Client: The target is adenylyl-sulfate kinase from Actinomycetes, with this sequence: MNGATVWLTGLPSAGKSTIARALAERLRSGRRVEVLDGDEIRAHLSPGLGFSREDRIENVRRVGWLAQLLARNGVLAVVPVIAPYAEARREVRAAHEAAGTPYLEVYVATPLDTCAQRDVKGLYARRARGELTGLTGVDDPYEPPEEPELTVDTRACAPAGTAAQVHAALRERGLA

The starting minibinder is: QEESEDEEKREKILRHVKFAKKLLENFEGEDSEKVIQEFLELLAKFDGEFSIEELEAAFEEFAASQ

In silico complex, binder last:
């Protein structure tokens, strides 16, 4: 079965990591799946990068290279990453297309109010207390994808149901 | 001072090779060797502090210690 990348982009606390893990659980019995958690990957591949536009773009580029490495070796890479700038996402897509590796962009379009209320990692609360700056969607921009293969919103469907939608999109493409 | 810098460098390279091993546990046999090599090449490109040869040697040493 051919490898591929499922790229989950959206605001902090949109549900990306929860969806990624649920998707991986559904697929692991039938194929190789690897979840590339953006925070974990940044700690290892990008330890010298900060949160400037340039650094966020470079981090996304690095995650994209790792995802493509896995995809062209038969792995389904599931990448839950904010990836706020469209320029970087377009570059990752283009690299996958040039190499003939399928790329499925999933926009987790959970609105800012809902993300801030959930505040899974406490980042919104820390920003509100002045303990952090540069929070994507609040201080720094998030540029929504224009033509994602799939748009989901975790208000409309629990993570398991959202993972089922992504799974169905993969089946339609012969990747699951 | 120089020992401290050398120790810090060794800790960084070890962190990279541990991550490489963890990431690649899902690959077996010939596939794992190819993927590991490609991943170490990406690290050499991104970090710039370590050559591919240094990363390969560190990875082999780490793997032998398991």
């Amino acid at each position: 079965m051919n490898g591929a990348t499922v790229w989950l982009t959206g605001l902090p606390s949109a549900g990306k990591s929860t969806i990624a893990r649920a998707l991986a659980e559904r697929l692991r019995s039938g194929r190789r799946v690897e979840v590339l958690d953006g925070d974990e990957i940044r700690a290892h591949l990008s330890p010298g990068l900060g949160f400037s536009r340039e650094d966020r773009i470079e981090n996304v580029r690095r995650v994209g290279w790792l995802a493509q490495l896995l995809a062209r070796n038969g792995v389904l890479a599931v990448v839950p990453v904010i990836a706020p700038y469209a320029e970087a996402r377009r570059e990752v897509r283009a690299a996958h297309e040039a190499a003939g590796t399928p790329y499925l962009e999933v926009y987790v379009a959970t609105p800012l109010d809902t993300c801030a209320q959930r505040d899974v990692k406490g980042l919104y609360a820390r920003r509100a207390r002045g303990e952090l700056t540069g929070l994507t969607g609040v201080d720094d921009p998030y540029e929504p994808p224009e033509e994602p293969e799939l748009t989901v919103d975790t208000r409309a469907c629990a993570p398991a149901g959202t993972a089922a939608q992504v799974h169905a999109a993969l089946r339609e493409r012969g990747l699951a | 001072q120089e020992e401290s810098e050398d120790e810090e460098k060794r800790e960084k390279i070890l962190r990279h090779v541990k991550f490489a091993k963890k990431l690649l546990e899902n690959f077996e046999g010939e596939d794992s060797e190819k993927v590991i090599q490609e991943f170490l090449e990406l690290l050499a490109k991104f970090d710039g502090e370590f050559s591919i040869e240094e990363l390969e040697a560190a990875f082999e040493e780490f793997a032998a210690s398991q």

Consultant: All structures and outcomes here come from a structural model, so they are plausible predictions that no measurement has verified.

Client: What does p.Leu23Ser + p.Phe39Met + p.Leu43Glu do to the binder?

Consultant: It is predicted to be very harmful, and leaves no reliable placement on the target. In the starting design, binder Leu23 on helix 1 rests against target Glu34 and Leu66, while Phe39 on helix 2 covers target Leu66 and Leu69. Binder Leu43 only grazes target Leu45. Stripping hydrophobic bulk from this leucine patch is a likely cause, though no single edit can be blamed.

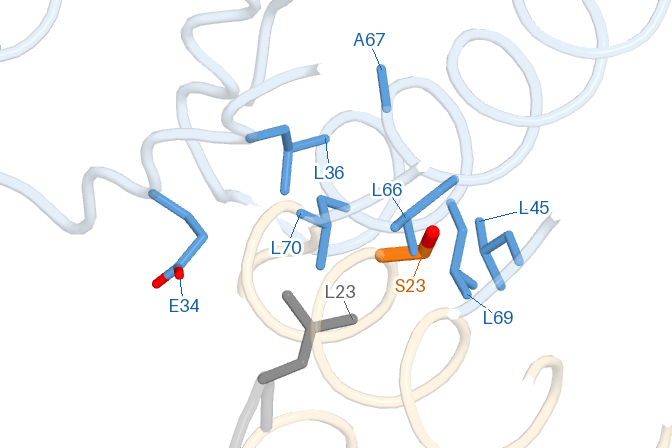
p.Leu23Ser, overlaid on the earlier pose near target Glu34, Leu66 and Leu70, with the old side chain gray, the new one orange and target residues blue. The close-ups each come from a single predicted structure, whose polar contacts are dashed; the discussion ignores those that don't recur across predictions.

Client: How about p.Leu23Ala + p.Phe27Asp + p.Glu38Arg?

Consultant: Predicted binding is sharply reduced, again without a dependable pose. Alanine shortens binder Leu23, and aspartate puts a charge where the loop residue Phe27 meets target Leu70 and Val75. Binder Glu38 forms a salt bridge with target Arg72, which an arginine would probably repel. Any of these could contribute.

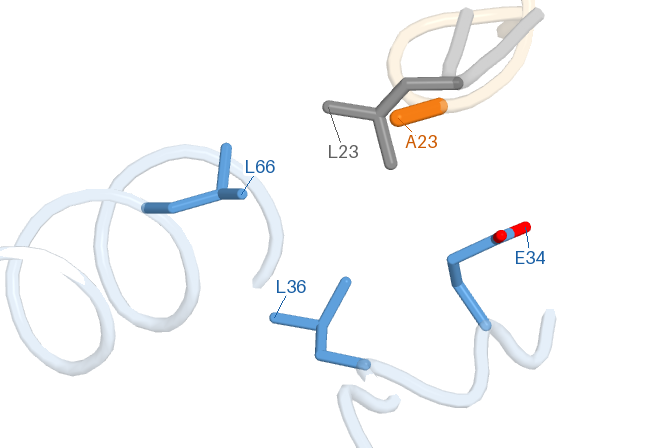
p.Leu23Ala, superimposed on the earlier pose beside target Glu34, Leu36 and Leu66.

Client: And p.Phe19Arg + p.Glu28Pro + p.Phe46Asp?

Consultant: This candidate is predicted to destabilize the complex severely, and its position is uncertain. Binder Phe19 lies against target Ile41 and His44, and Phe46 against target Arg62 and Trp65. Both rings give way to charged groups, which are costly to bury. Proline may also constrain the binder loop, where Glu28 hardly reaches target Arg32.

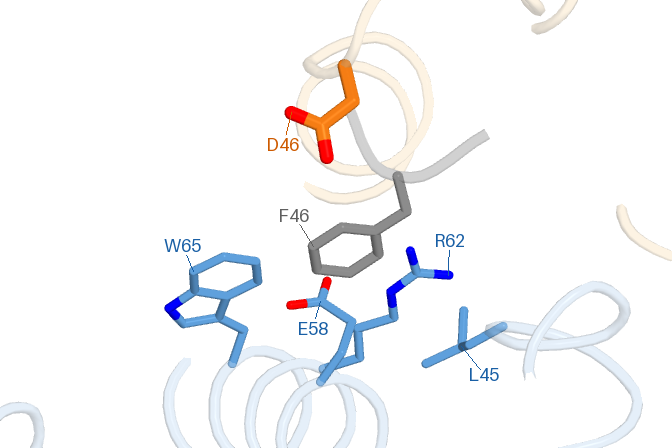
p.Phe46Asp, placed on the earlier pose near target Leu45, Arg62 and Trp65.

Client: What happens with p.His16Gln + p.Phe19Ser + p.Asp31Thr?

Consultant: It is predicted to weaken binding greatly, and no trustworthy arrangement emerges. Binder His16 and Phe19 both lean on target His44, whereas Asp31 has no lasting partner. Serine is far too small to fill the space of a phenyl ring, which may be the main loss.

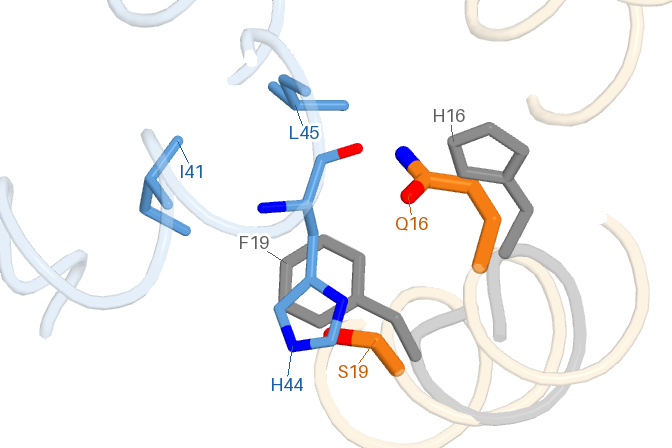
p.Phe19Ser + p.His16Gln, overlaid on the earlier pose by target Ile41, His44 and Leu45.

Client: What about p.Asn26Leu + p.Asp47Phe?

Consultant: The pair is predicted to be harmful, with the docking left in doubt. Binder Asn26 has a backbone hydrogen bond with target Arg32 and another hydrogen bond to target Glu34, which a leucine side chain cannot supply. Binder Asp47, in the loop after helix 2, has no steady contact to lose. The starting design remains the working design.

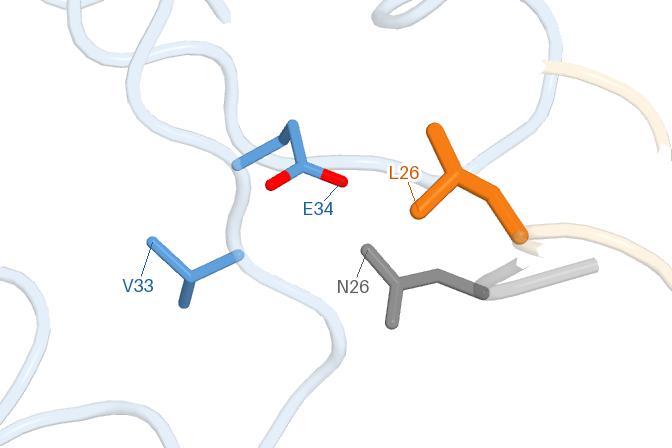
p.Asn26Leu next to target Val33 and Glu34.

Client: Suppose the candidate is p.Phe19Tyr + p.Asn26Leu + p.Asp47Phe.

Consultant: Predicted binding is improved, and all three edits enter the working design. Binder Tyr19 keeps target Ile41 and His44 and also reaches Leu66. Binder Leu26 retains the backbone bond with target Arg32 and lies against Glu34, while Phe47 finds target Leu45. Only Tyr19 separates this from the previous candidate, so it makes the difference in this setting, perhaps by seating helix 1 more fully.

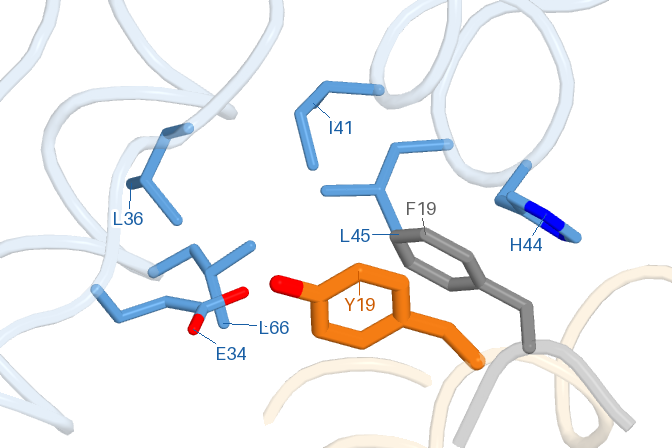
p.Phe19Tyr among target Glu34, Ile41, His44 and Leu66.

Client: From there, what does p.Asp31Glu + p.Phe46Met do?

Consultant: It is predicted to stabilize the complex, so both edits are kept. Binder Glu31, one carbon longer than aspartate, gains a salt bridge with target Arg32. Met46 touches the same target residues as the phenylalanine: Leu45, Arg62 and Trp65. The bridge is the visible gain, but a flexible methionine might also fit better.

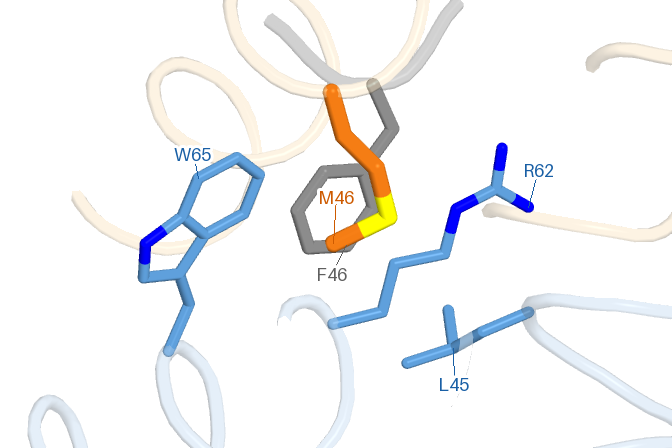
p.Phe46Met against target Leu45, Arg62 and Trp65.

Client: How does p.Phe27Tyr + p.Glu38Asp + p.Leu43Asn fare?

Consultant: A large drop in binding is predicted, with no credible pose. Binder Phe27 sits among target Arg32, Asn73 and Val75, where an added hydroxyl may not fit. Binder Glu38 touches target Leu69, pairs with Arg72 and hydrogen-bonds to Asn73, and aspartate may be too short for that. Binder Leu43 has little target contact but could support the fold.

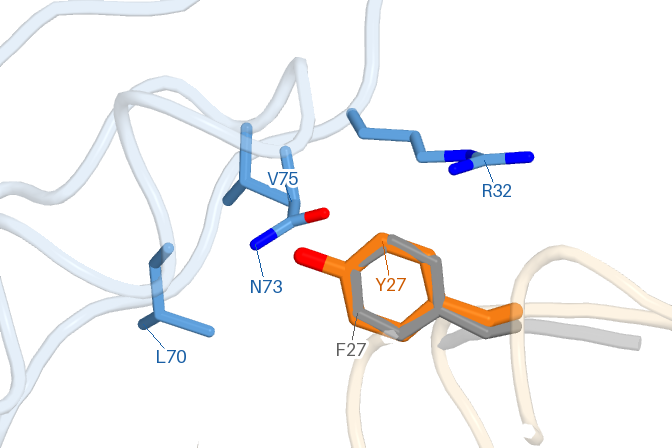
p.Phe27Tyr near target Arg32, Leu70, Asn73 and Val75.

Client: What of p.His16Lys + p.Lys34Arg?

Consultant: Predicted binding is essentially unchanged, and the working design stays. Binder His16 hydrogen-bonds to the backbone of target His44 and touches Pro47; lysine settles against target Leu45 instead. Binder Arg34 loses the lysine's hydrogen bond to target Asn73, while binder Arg15 picks up target His44. These exchanges seem to balance.

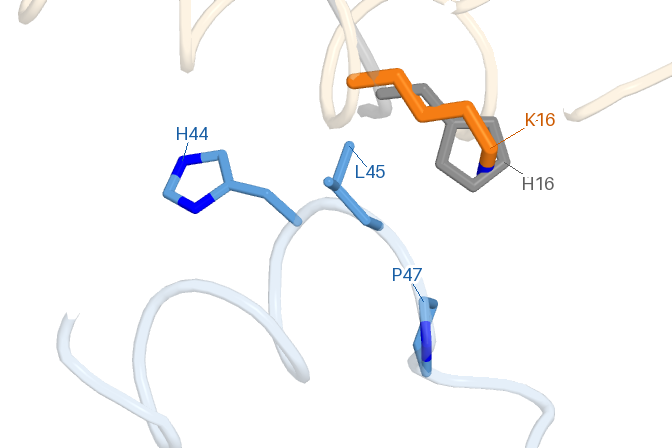
p.His16Lys beside target His44, Leu45 and Pro47.

Client: And p.Glu28Ser + p.Ser51Thr?

Consultant: These are predicted to be harmless, but bring no gain and are not kept. Both lie in binder loops, with no persistent target contact before or after.

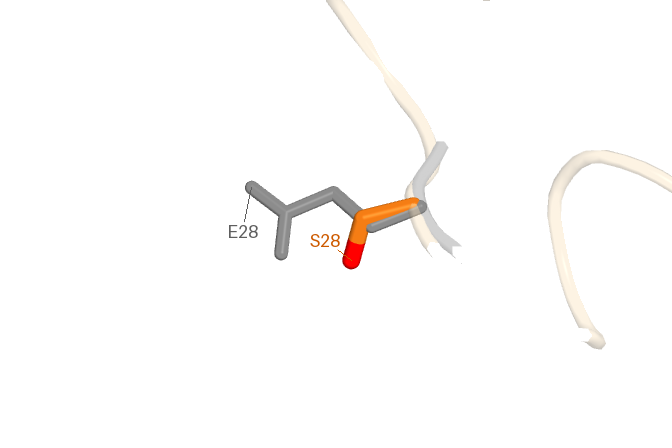
p.Glu28Ser, with no target residue close enough to draw.

Client: What comes of p.Lys18Glu + p.Leu23Gln?

Consultant: The complex is predicted to be strongly destabilized. Binder position 18 loses only a glancing contact with target His44. Binder Gln23 trades a light touch on target Leu70 for a hydrogen bond to Glu34, and neighboring side chains even gain contacts, so the contacts don't explain the drop. Possibly leucine is needed in the hydrophobic interior, since every candidate replacing it has fared badly, though always alongside other edits.

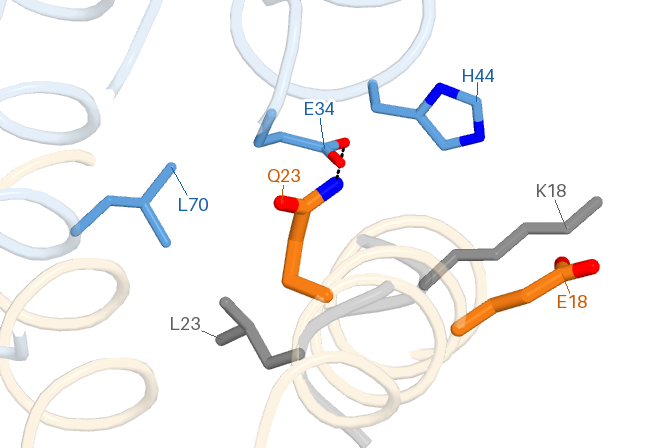
p.Leu23Gln + p.Lys18Glu with target Glu34, His44 and Leu70.

Client: What about p.Lys18Glu + p.Lys22Asn + p.Phe39Tyr?

Consultant: This is predicted to strengthen binding and becomes the working design. Binder Asn22 replaces a salt bridge to target Glu34 with a hydrogen bond, and binder Tyr19 now bonds to that glutamate too. Binder Tyr39 keeps the ring's contact with target Leu66, and Glu18 just brushes target His44. The network around target Glu34 may explain the gain. Glu18 is tolerated here, which points to Gln23 as the previous candidate's problem.

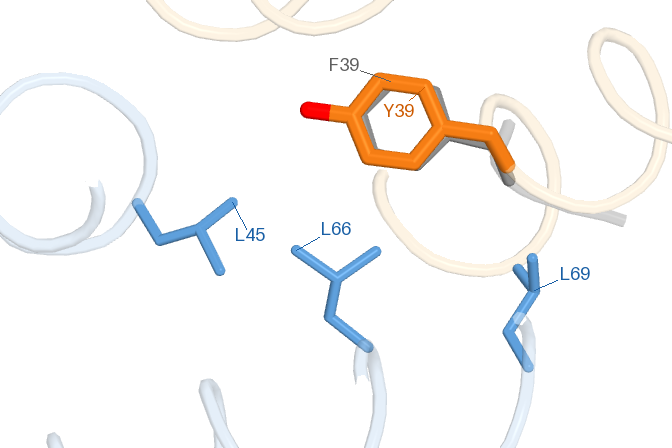
p.Phe39Tyr near target Leu45, Leu66 and Leu69.

Client: How does p.His16Met + p.Leu26Asn + p.Phe47Glu compare?

Consultant: Predicted binding is about the same, so nothing is carried forward. Binder Met16 contacts target Leu45 and Pro47. Binder Asn26 hydrogen-bonds to target Glu34, but Tyr19 and Asn22 stop doing so. Binder Glu47 exchanges the ring's contacts with target Leu45 and Arg62 for a salt bridge to that arginine. Gains apparently offset losses.

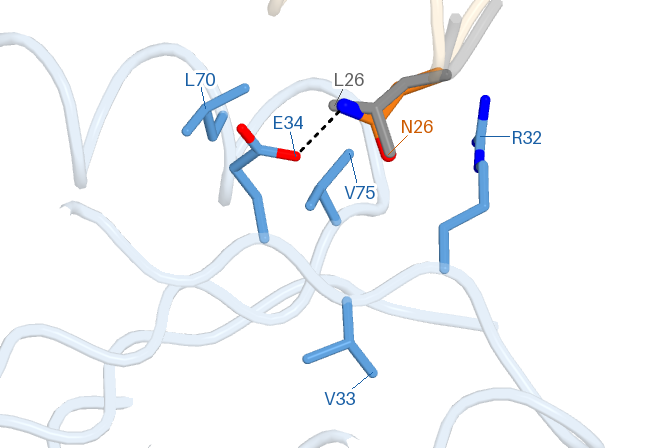
p.Leu26Asn by target Arg32, Glu34 and Val75.

Client: And p.Leu26Asn + p.Met46Phe + p.Phe47Asp?

Consultant: That combination is predicted to be very harmful. Binder Asn26 now only skims target Arg32 and Val33, Phe46 loses target Leu45, and Asp47 holds nothing steadily. Binder Arg15 and His16 also slip off target Pro47. Since Asn26 is tolerated in the previous candidate, positions 46 and 47 are likelier causes: aspartate offers neither a ring's surface nor glutamate's reach.

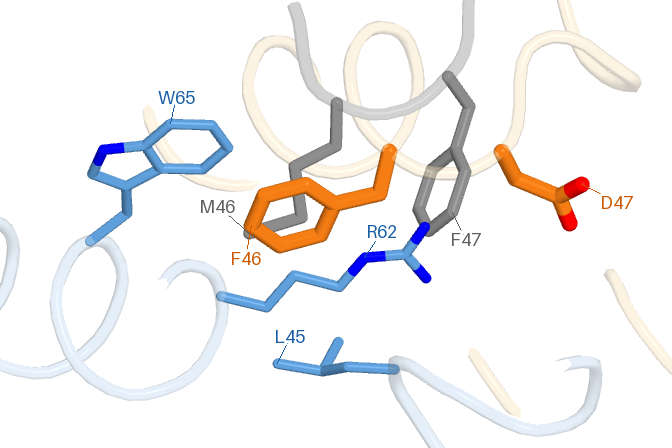
p.Met46Phe + p.Phe47Asp near target Leu45, Arg62 and Trp65.

Client: What does p.Tyr19Asp + p.Tyr39Arg do?

Consultant: Predicted binding is greatly reduced, and the binder adopts a different pose. Binder Tyr19 bonds to target Glu34 and nestles among Leu36, Ile41, His44 and Leu66, while Tyr39 also meets target Leu66. Neither replacement keeps a stable contact, probably because charges suit this largely hydrophobic patch poorly.

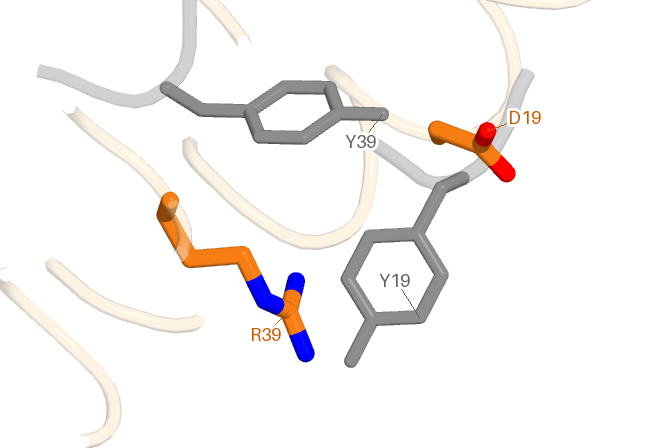
p.Tyr19Asp + p.Tyr39Arg, with the old binder laid onto the new pose and no target residue near enough to draw.

Client: What about p.Gln1Ser + p.His16Lys + p.Lys34Arg?

Consultant: It is predicted to be helpful, and all three join the working design. Binder Ser1 stays clear of the target, Lys16 only grazes target His44 and Leu45, and Arg34 gives up the bond to target Asn73. Elsewhere, binder Asn22 gains a hydrogen bond to target Glu40. The edited residues' contacts don't account for the improvement. The Lys16 and Arg34 pair is neutral in the earlier setting, but that background differs, so Ser1 cannot take the credit.

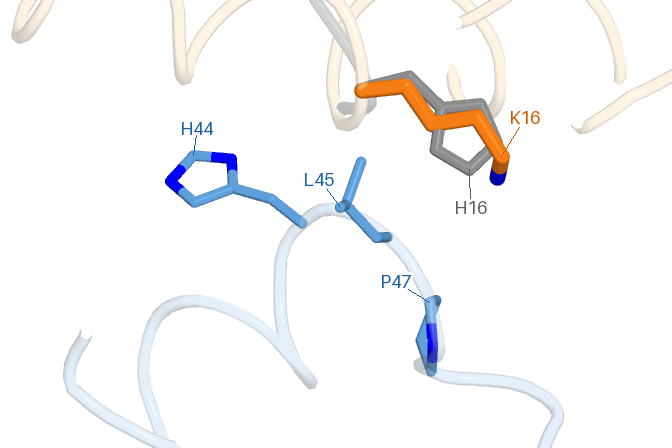
p.His16Lys alongside target His44, Leu45 and Pro47.

Client: How does p.Lys12Arg + p.Ile36Arg + p.Tyr39Phe turn out?

Consultant: It is predicted to weaken binding and is not kept. Binder positions 12 and 36 have no steady target contact either way. Binder Phe39 adds target Leu69 to Leu66, yet Tyr19 and Asn22 lose their bonds to target Glu34, and Arg15 loses its backbone bond with target His44. Removing the hydroxyl, or disturbing the fold with Arg36, might shift helix 1.

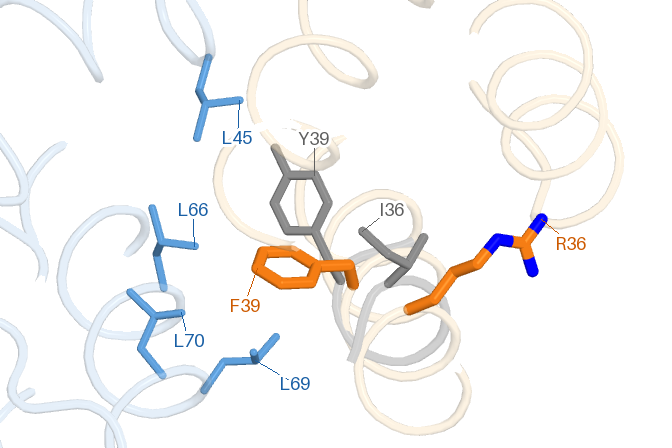
p.Tyr39Phe + p.Ile36Arg near target Leu45, Leu66, Leu69 and Leu70.

Client: Which design is best overall?

Consultant: The working design completed by p.Gln1Ser + p.His16Lys + p.Lys34Arg. Its predicted binding is much improved over the start, and its interface is modelled with confidence. The sequence is: SEESEDEEKREKILRKVEYAKNLLELFEGEESERVIQEYLELLAKMFGEFSIEELEAAFEEFAASQ

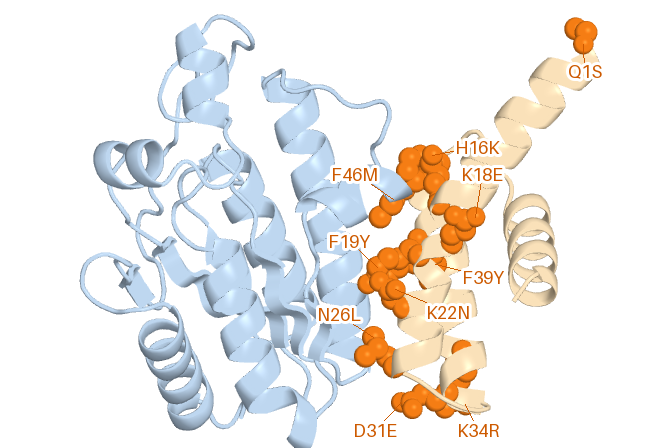
The final complex, with the target pale blue, the binder pale orange and side chains that differ from the start as orange spheres.

Client: What does this target want from a binder?

Consultant: The predictions favor a hydrophobic center with polar partners around it. On the binder, that means aromatic rings at 19 and 39, facing target Ile41, His44 and Leu66, with tyrosine best supported at 19. They also favor Leu23, Phe27 by target Val75, and Leu42 and Met46 against target Trp65. Position 47 suits phenylalanine against target Leu45 and Arg62, or perhaps glutamate pairing with that arginine.

At the rim, binder Tyr19 and Asn22 hydrogen-bond to target Glu34, and Asn22 also to Glu40. Position 26 keeps a backbone bond with target Arg32, as leucine or, in some settings, asparagine. Binder glutamates at 31 and 38 have the length and charge for target Arg32 and Arg72.

The predictions argue against small or charged residues at 19, replacing Leu23 or Phe27, a charge at 39 or 46, and shortening or reversing Glu38. Most of this rests on combined edits, so the pattern is firmer than any single assignment.